A binder for this site on a Bacillaceae phosphoesterase has to solve two chemical problems at once. It must cover exposed nonpolar side chains, such as the target's M85, L88 and F132, while accommodating the charges of D82, E113 and R131 among them. Burying a nonpolar group generally pays, whereas stripping water from a charge is costly unless a partner takes its place.

The target sequence: MNKVLILSDSHGLTEELTIIKERHHADYYIHCGDSELMKSTPPLNGFTTVKGNCDWKGDFPLEKIVEIGELRFFITHGHLFDVKMSLLHLQYRAQEVEADIVCFGHSHIAYAEKNGEQLFINPGSIRLPKRFKEPSYVLLKWTSANEVNVTFYHVNGKEITHFPYENQFNLK

The starting design, a helical minibinder of 82 residues: QARGGDELTDEERDALWLAFRRIPNRLHAQLAARIGDEREVRAELVRAMRDVARALGQPWFMEEWIEDVGDDAEEAREFLRQ

Folding the sequences together gives this model.
Amino acid sequence: MNKVLILSDSHGLTEELTIIKERHHADYYIHCGDSELMKSTPPLNGFTTVKGNCDWKGDFPLEKIVEIGELRFFITHGHLFDVKMSLLHLQYRAQEVEADIVCFGHSHIAYAEKNGEQLFINPGSIRLPKRFKEPSYVLLKWTSANEVNVTFYHVNGKEITHFPYENQFNLK
Amino acid sequence: QARGGDELTDEERDALWLAFRRIPNRLHAQLAARIGDEREVRAELVRAMRDVARALGQPWFMEEWIEDVGDDAEEAREFLRQ
């Protein structure tokens, strides 16, 4: 069983990141940008983190590609790909790098859908959510790429069940 | 089926809004294939989304979408003024 925790757009929060990380025993922790922290700042030093548009001081990369289990993750904040308007440019980049899962942020809008061959995930913002009122993050679970489970959580640890997205995807 | 906000359940509204929100992902690609100028592509996309919101009987979806685009909201409003 692979477990990946994804959150984003924390805008200076620290304690909330610690609580969320300690609540779940994930194999990998992803931050999709706009942390407004230094890379070494606990608990951020336990996350794979990319640079958002508000991260002036960070030496974070703009993109990260990681292999977890049999899936290739492409991680970027999204601000360089116009994701607030549409996912088109991000989709082109994800195809170019042959991603299975695309993790992004920037819009503060929770999102989980398959577009073409890739699963696109925005965990929302743990601080300043838009569209949906709940500050949120995501936990991915899979044993086989044929059955990737996506669960949204409120920052308080309760599962969010009313978001209008599928909770299981076939990626292979 | 057009309804006012008070007549839709939260679940019905979220589903309809998701359907609305999916349109830019497909339509942007179609417009980009025909139009070389990205600013004009964005203008046509914004205008098309307004027309869709009106056709769905949910014109307030356009206001919500413009608010969600954030920093680009003023540009989007400019495109709607023609």

All structures and binding outcomes described here come from computation, not from experiment. Each mutant is built on the best design so far, the incumbent, and compared with it. Residues mentioned with numbers below 82 belong to the binder, and the rest to the target.

The first mutant carries D68N and V69A, both in helix 4. D68 rests against the target's I109, and V69 grazes K84. Predicted affinity decreases sharply. The model cannot place the mutant with confidence, so it is unclear whether losing the charge or trimming the valine matters more.

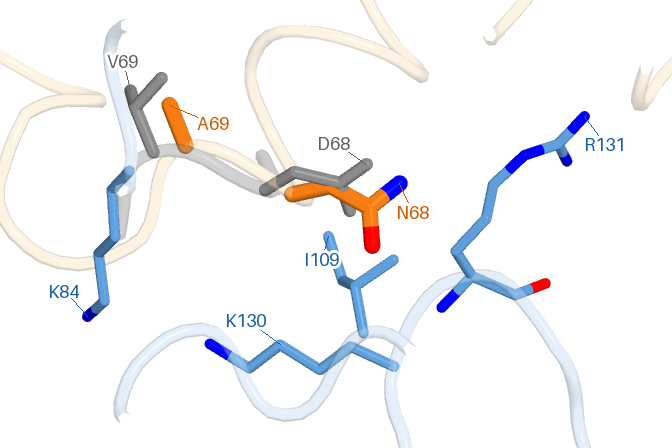
D68N and V69A overlaid on the incumbent's pose near target K84, I109, K130 and R131, with old side chains gray, new ones orange and target residues blue. Only one of the repeated predictions is pictured each time, with dashes for its possible hydrogen bonds; the text follows the consensus of the predictions, so the two can differ.

D68S changes the same aspartate beside I109, and G70L replaces a loop glycine that only brushes target K84. This mutant is far less likely to bind, by the model, and has no reliable pose. Removal of the aspartate is common to both mutants so far, although leucine might also strain a turn suited to glycine.

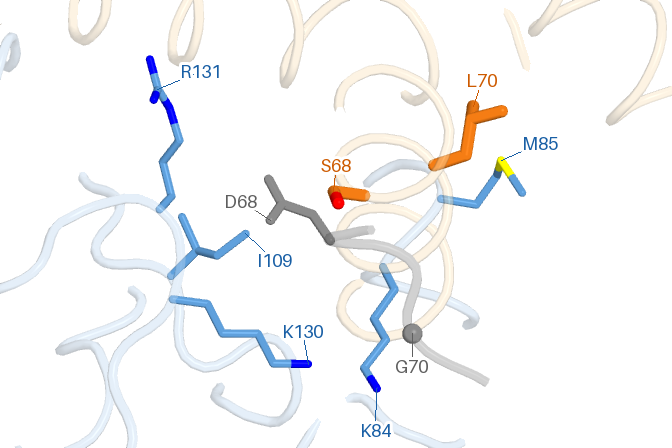
D68S and G70L overlaid on the incumbent's pose near target K84, I109 and K130.

In helix 2, L18I and R22K alter a leucine lying against target E113, P164 and Y165 and an arginine salt-bridged to E113. Predicted affinity is lower. K22 keeps the bridge, while I18 trades E113 for F132, and binder D14 leaves P164. Isoleucine branches closer to the backbone and may fit less well, but the two swaps cannot be separated.

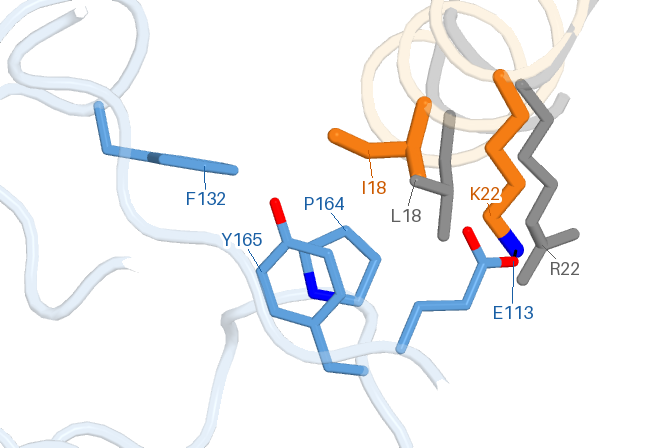
L18I and R22K with target E113, F132, P164 and Y165.

V46Y enlarges a helix 3 residue that touches target M85, and A76M enlarges a helix 5 residue with no lasting target contact. The pair is expected to enhance affinity greatly, and the mutant becomes the incumbent. Y46 still meets M85, now joined by binder H28 and R42, and D14 reaches F132. An aromatic ring plausibly makes a better wall for a flexible methionine. M76 stays clear of the target, though it could contribute from within the binder.

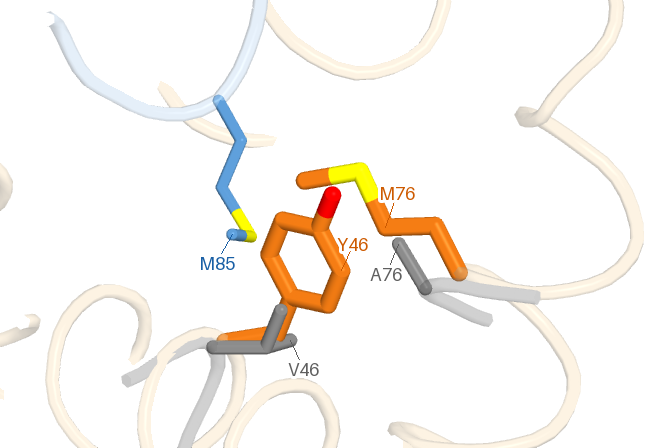
V46Y and A76M with target M85.

W17L and P24L both fall in helix 2, where W17 spreads across target I109, R131 and F132 and P24 skims M85 and S86. The predicted effect is strongly negative. The pose shifts, L17 retains only R131, and L24 hardly reaches M85. Leucine probably cannot replace the broad indole ring, though replacing proline may also reshape the helix.

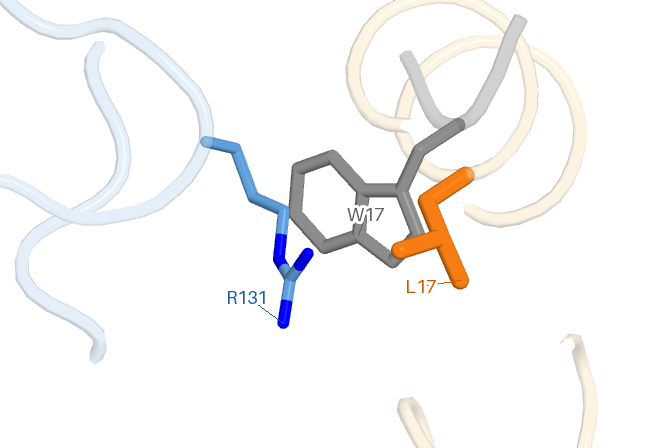
W17L beside target R131, with the old binder laid onto the new pose.

A29R replaces a helix 2 alanine that touches target L88, and G70E puts a charge on the loop glycine, which has no steady partner. Predicted affinity falls steeply, and no dependable pose emerges. Glycine 70 has now been replaced twice with similar results, which suggests a backbone role without establishing one.

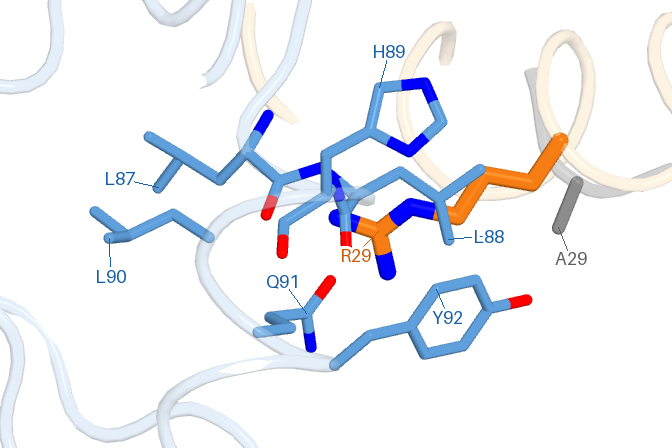
A29R overlaid on the incumbent's pose near target L88, Q91 and Y92.

The next mutant combines D14N and H28Y in helix 2. D14 pairs with target R131 and touches F132, while H28 hydrogen-bonds to S86 and lies against M85 and L88. By the model, binding is much less likely. N14 loses the salt bridge, and Y28 settles against L88 and H89 without the bond to S86. The longer ring may be unable to reproduce histidine's polar contact, although either loss could matter.

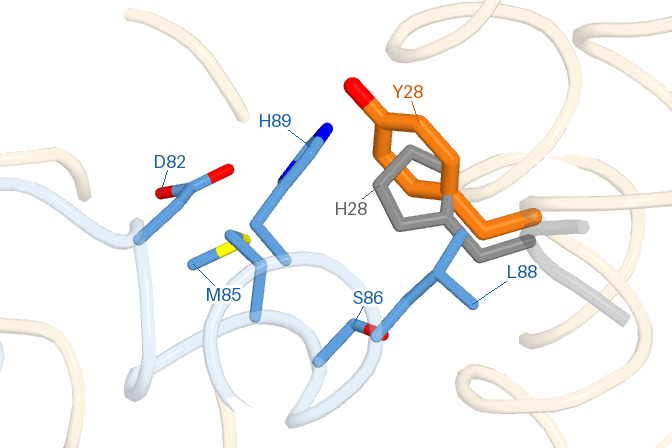
H28Y with target M85, S86, L88 and H89.

R22F exchanges the arginine paired with target E113 for an aromatic ring, and E67D shortens a helix 4 glutamate at the fringe of K130. Together they are expected to reduce affinity greatly. The model finds no trustworthy pose, but leaving E113 beside a nonpolar group in place of its counter-charge is a plausible cost.

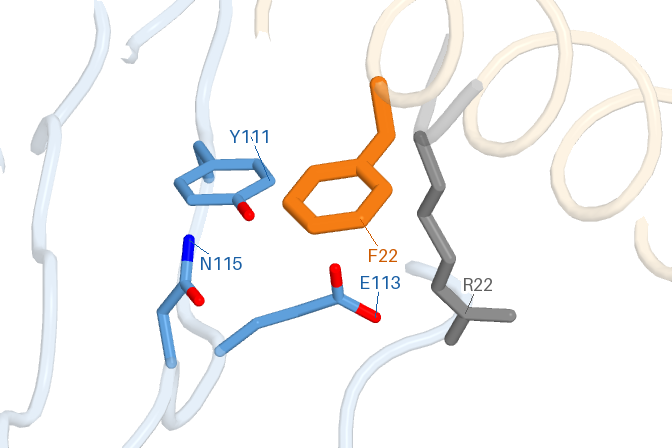
R22F overlaid on the incumbent's pose near target Y111, E113 and N115.

E64D and E67L act on helix 4, where E64 forms a salt bridge with target R131 and E67 has only that glancing contact with K130. Predicted affinity decreases. D64 preserves the bridge and L67 remains marginal, so the contacts do not explain the result.

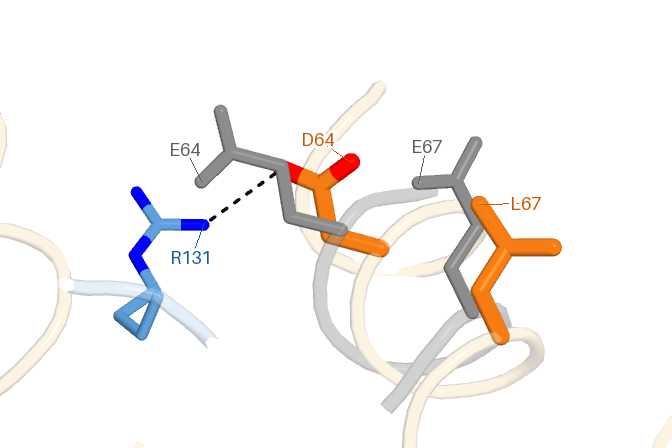
E64D and E67L with target R131.

D14A removes the carboxylate that pairs with target R131, and R21N shortens a helix 2 arginine hydrogen-bonded to the backbone of K84. The predicted effect is negative. A14 touches P164 instead, and N21 barely reaches Y111. Binder D68 picks up a bridge to R131, but W65 loses its own bond to the K84 backbone. Poorer engagement around K84 may be part of the cost.

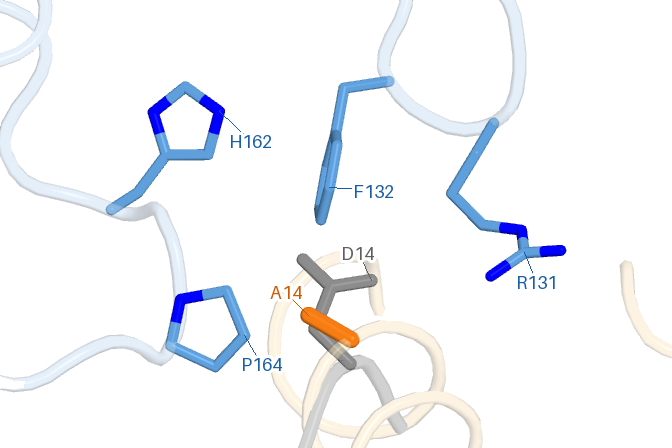
D14A with target R131, F132, H162 and P164.

R22K returns, this time with E64K, changing the residues that bridge to target E113 and R131 respectively. Predicted affinity is much lower, and the pose is uncertain. Since K22 kept its bridge earlier, suspicion falls mainly on the charge reversal, which would set a lysine against R131.

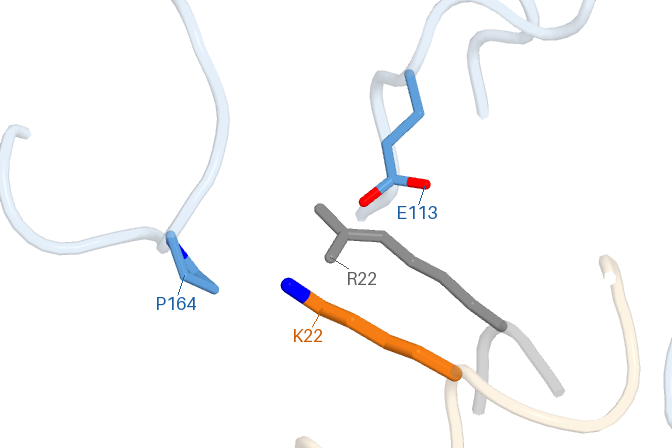
R22K with target E113 and P164.

L18Y enlarges the leucine nestled among target Y111, E113, P164 and Y165, while N25L replaces a helix 2 asparagine hydrogen-bonded to the backbone of L87. The mutant is far less likely to bind, by the model, which offers no firm placement. Tyrosine may crowd the hollow, and leucine has no polar group to satisfy the target's backbone.

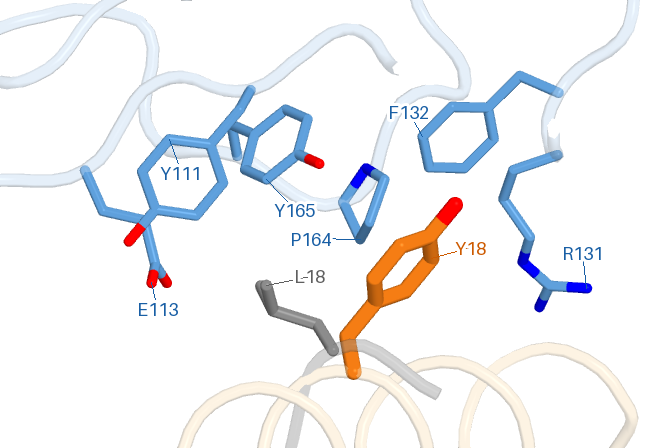
L18Y overlaid on the incumbent's pose near target Y111, E113, P164 and Y165.

H28I and D68L make two polar positions nonpolar. H28 bonds to target S86 between M85 and L88, and D68 lies against I109 and K130, with a backbone hydrogen bond to the latter. A large decrease in affinity is predicted, again without a credible pose. Every replacement at either position has fared badly, consistent with a need for their polar groups, though none was tested alone.

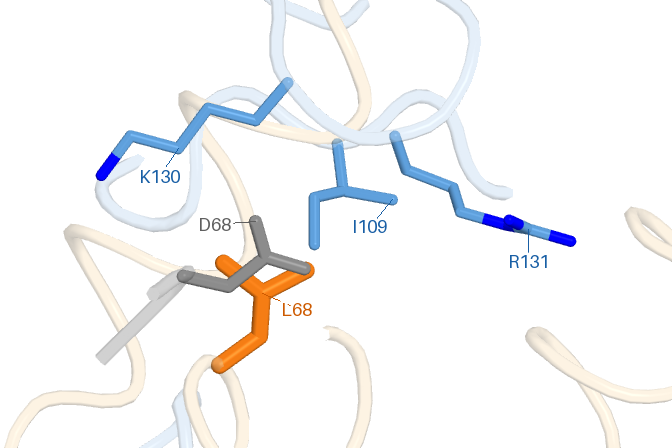
D68L overlaid on the incumbent's pose near target I109, K130 and R131.

D14L takes away an acidic partner of target R131, and V69E adds an acid where the valine makes a backbone hydrogen bond with K84. Predicted affinity is essentially unchanged, and the incumbent stays. L14 lies against R131 and F132, while binder D68 forms a bridge to R131. E69 touches K84 but approaches the like charge of D82. The D14 bridge therefore seems replaceable, perhaps because nonpolar contact and another acid compensate.

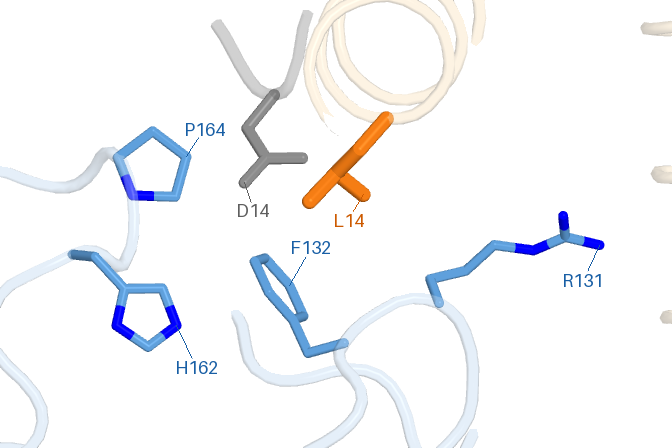
D14L with target R131, F132, H162 and P164.

R21L replaces the arginine that bonds to the target's K84 backbone, and F61H alters a helix 4 phenylalanine that scarcely meets R131. These swaps are expected to reduce affinity severely. With no reliable pose, the cause is open: leucine lacks arginine's reach and polar tip, and histidine may disturb the binder's own packing.

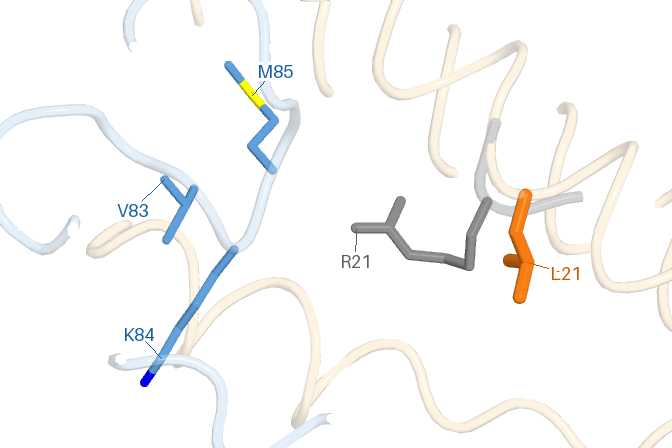
R21L overlaid on the incumbent's pose near target V83, K84 and M85.

P24R and D72R introduce two arginines. P24 only skims target M85 and S86, while D72, in helix 5, sits close to the like-charged D82. Predicted affinity increases, making this mutant the incumbent. R24 hydrogen-bonds to the M85 backbone, R72 forms a salt bridge with D82, and both lie against the M85 side chain. Binder N25 gains a bond to the L88 backbone, and R21 leaves K84 for Y111. Turning repulsion into attraction and enclosing the methionine further are both likely benefits.

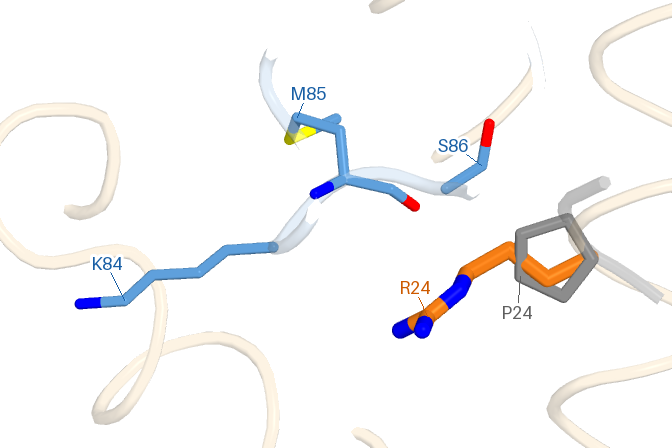
P24R with target K84, M85 and S86.

A29R is now paired with E64K. A29 only just reaches target L88 in this incumbent, and E64 still bridges to R131. The predicted effect is large and negative. R29 lies along L88 and hydrogen-bonds to Q91, but K64 faces R131 with the same charge. Binder D14 also loses its bridge, and W17 lets go of I109 and F132. Repulsion at R131 probably unsettles that whole patch.

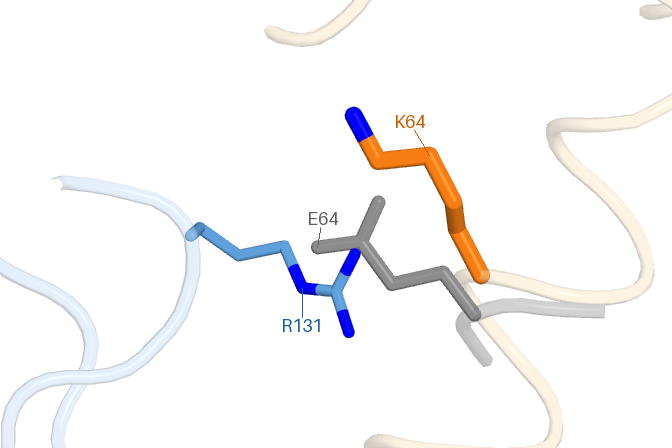
E64K with target R131.

Another mutant joins A29R, at the edge of target L88, with V69L, where the valine rests on K84. Predicted affinity is higher, and both swaps are kept. R29 again meets L88 and Q91, L69 extends to M85 as well as K84, and binder N25 gains a bond to S86. Either swap may supply the gain, but the result suggests that the earlier A29R mutants suffered mainly from their companions, G70E and E64K.

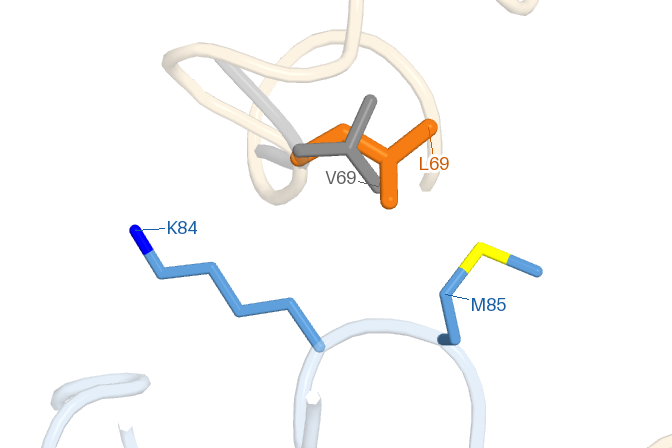
V69L with target K84 and M85.

This mutant is the best design overall, with a confidently modelled interface and a predicted affinity far above that of the start. It carries P24R, A29R, V46Y, V69L, D72R and A76M.

The final sequence: QARGGDELTDEERDALWLAFRRIRNRLHRQLAARIGDEREVRAELYRAMRDVARALGQPWFMEEWIEDLGDRAEEMREFLRQ

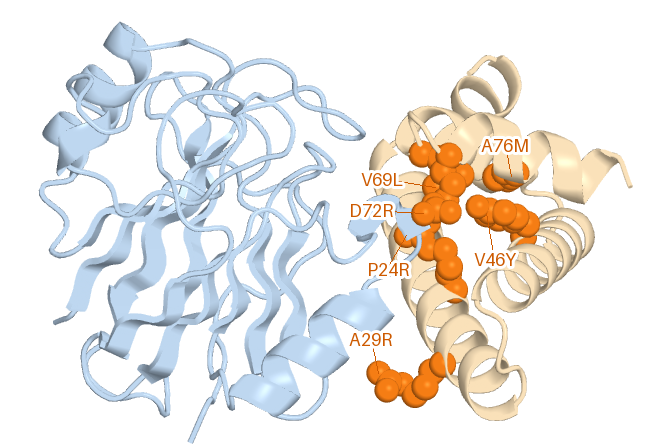
The final complex, with the target pale blue, the binder pale orange and the side chains that differ from the start as orange spheres.

Because the swaps came in pairs, the lessons for single positions are inferences. The predictions favor enclosing target M85 with large side chains: the aromatic Y46 and W65, the aliphatic L69, and the long stems of R24, R42 and R72. Along helix 2, they favor a broad ring at 17 over I109, R131 and F132, leucine at 18 by P164 and Y165, and a long arginine at 21. The target's stretch from S86 to Q91 suits hydrogen-bonding residues, as provided by N25, H28 and R29.

They also favor matched charges, with a base at 72 for D82, arginine at 22 for E113 and an acid at 64 for R131, while position 14 can tolerate leucine. The changes to avoid, on these predictions, are a positive charge at 64, a smaller side chain at 17, nonpolar replacements at 21, 22, 25 or 28, and the loss of D68 or G70.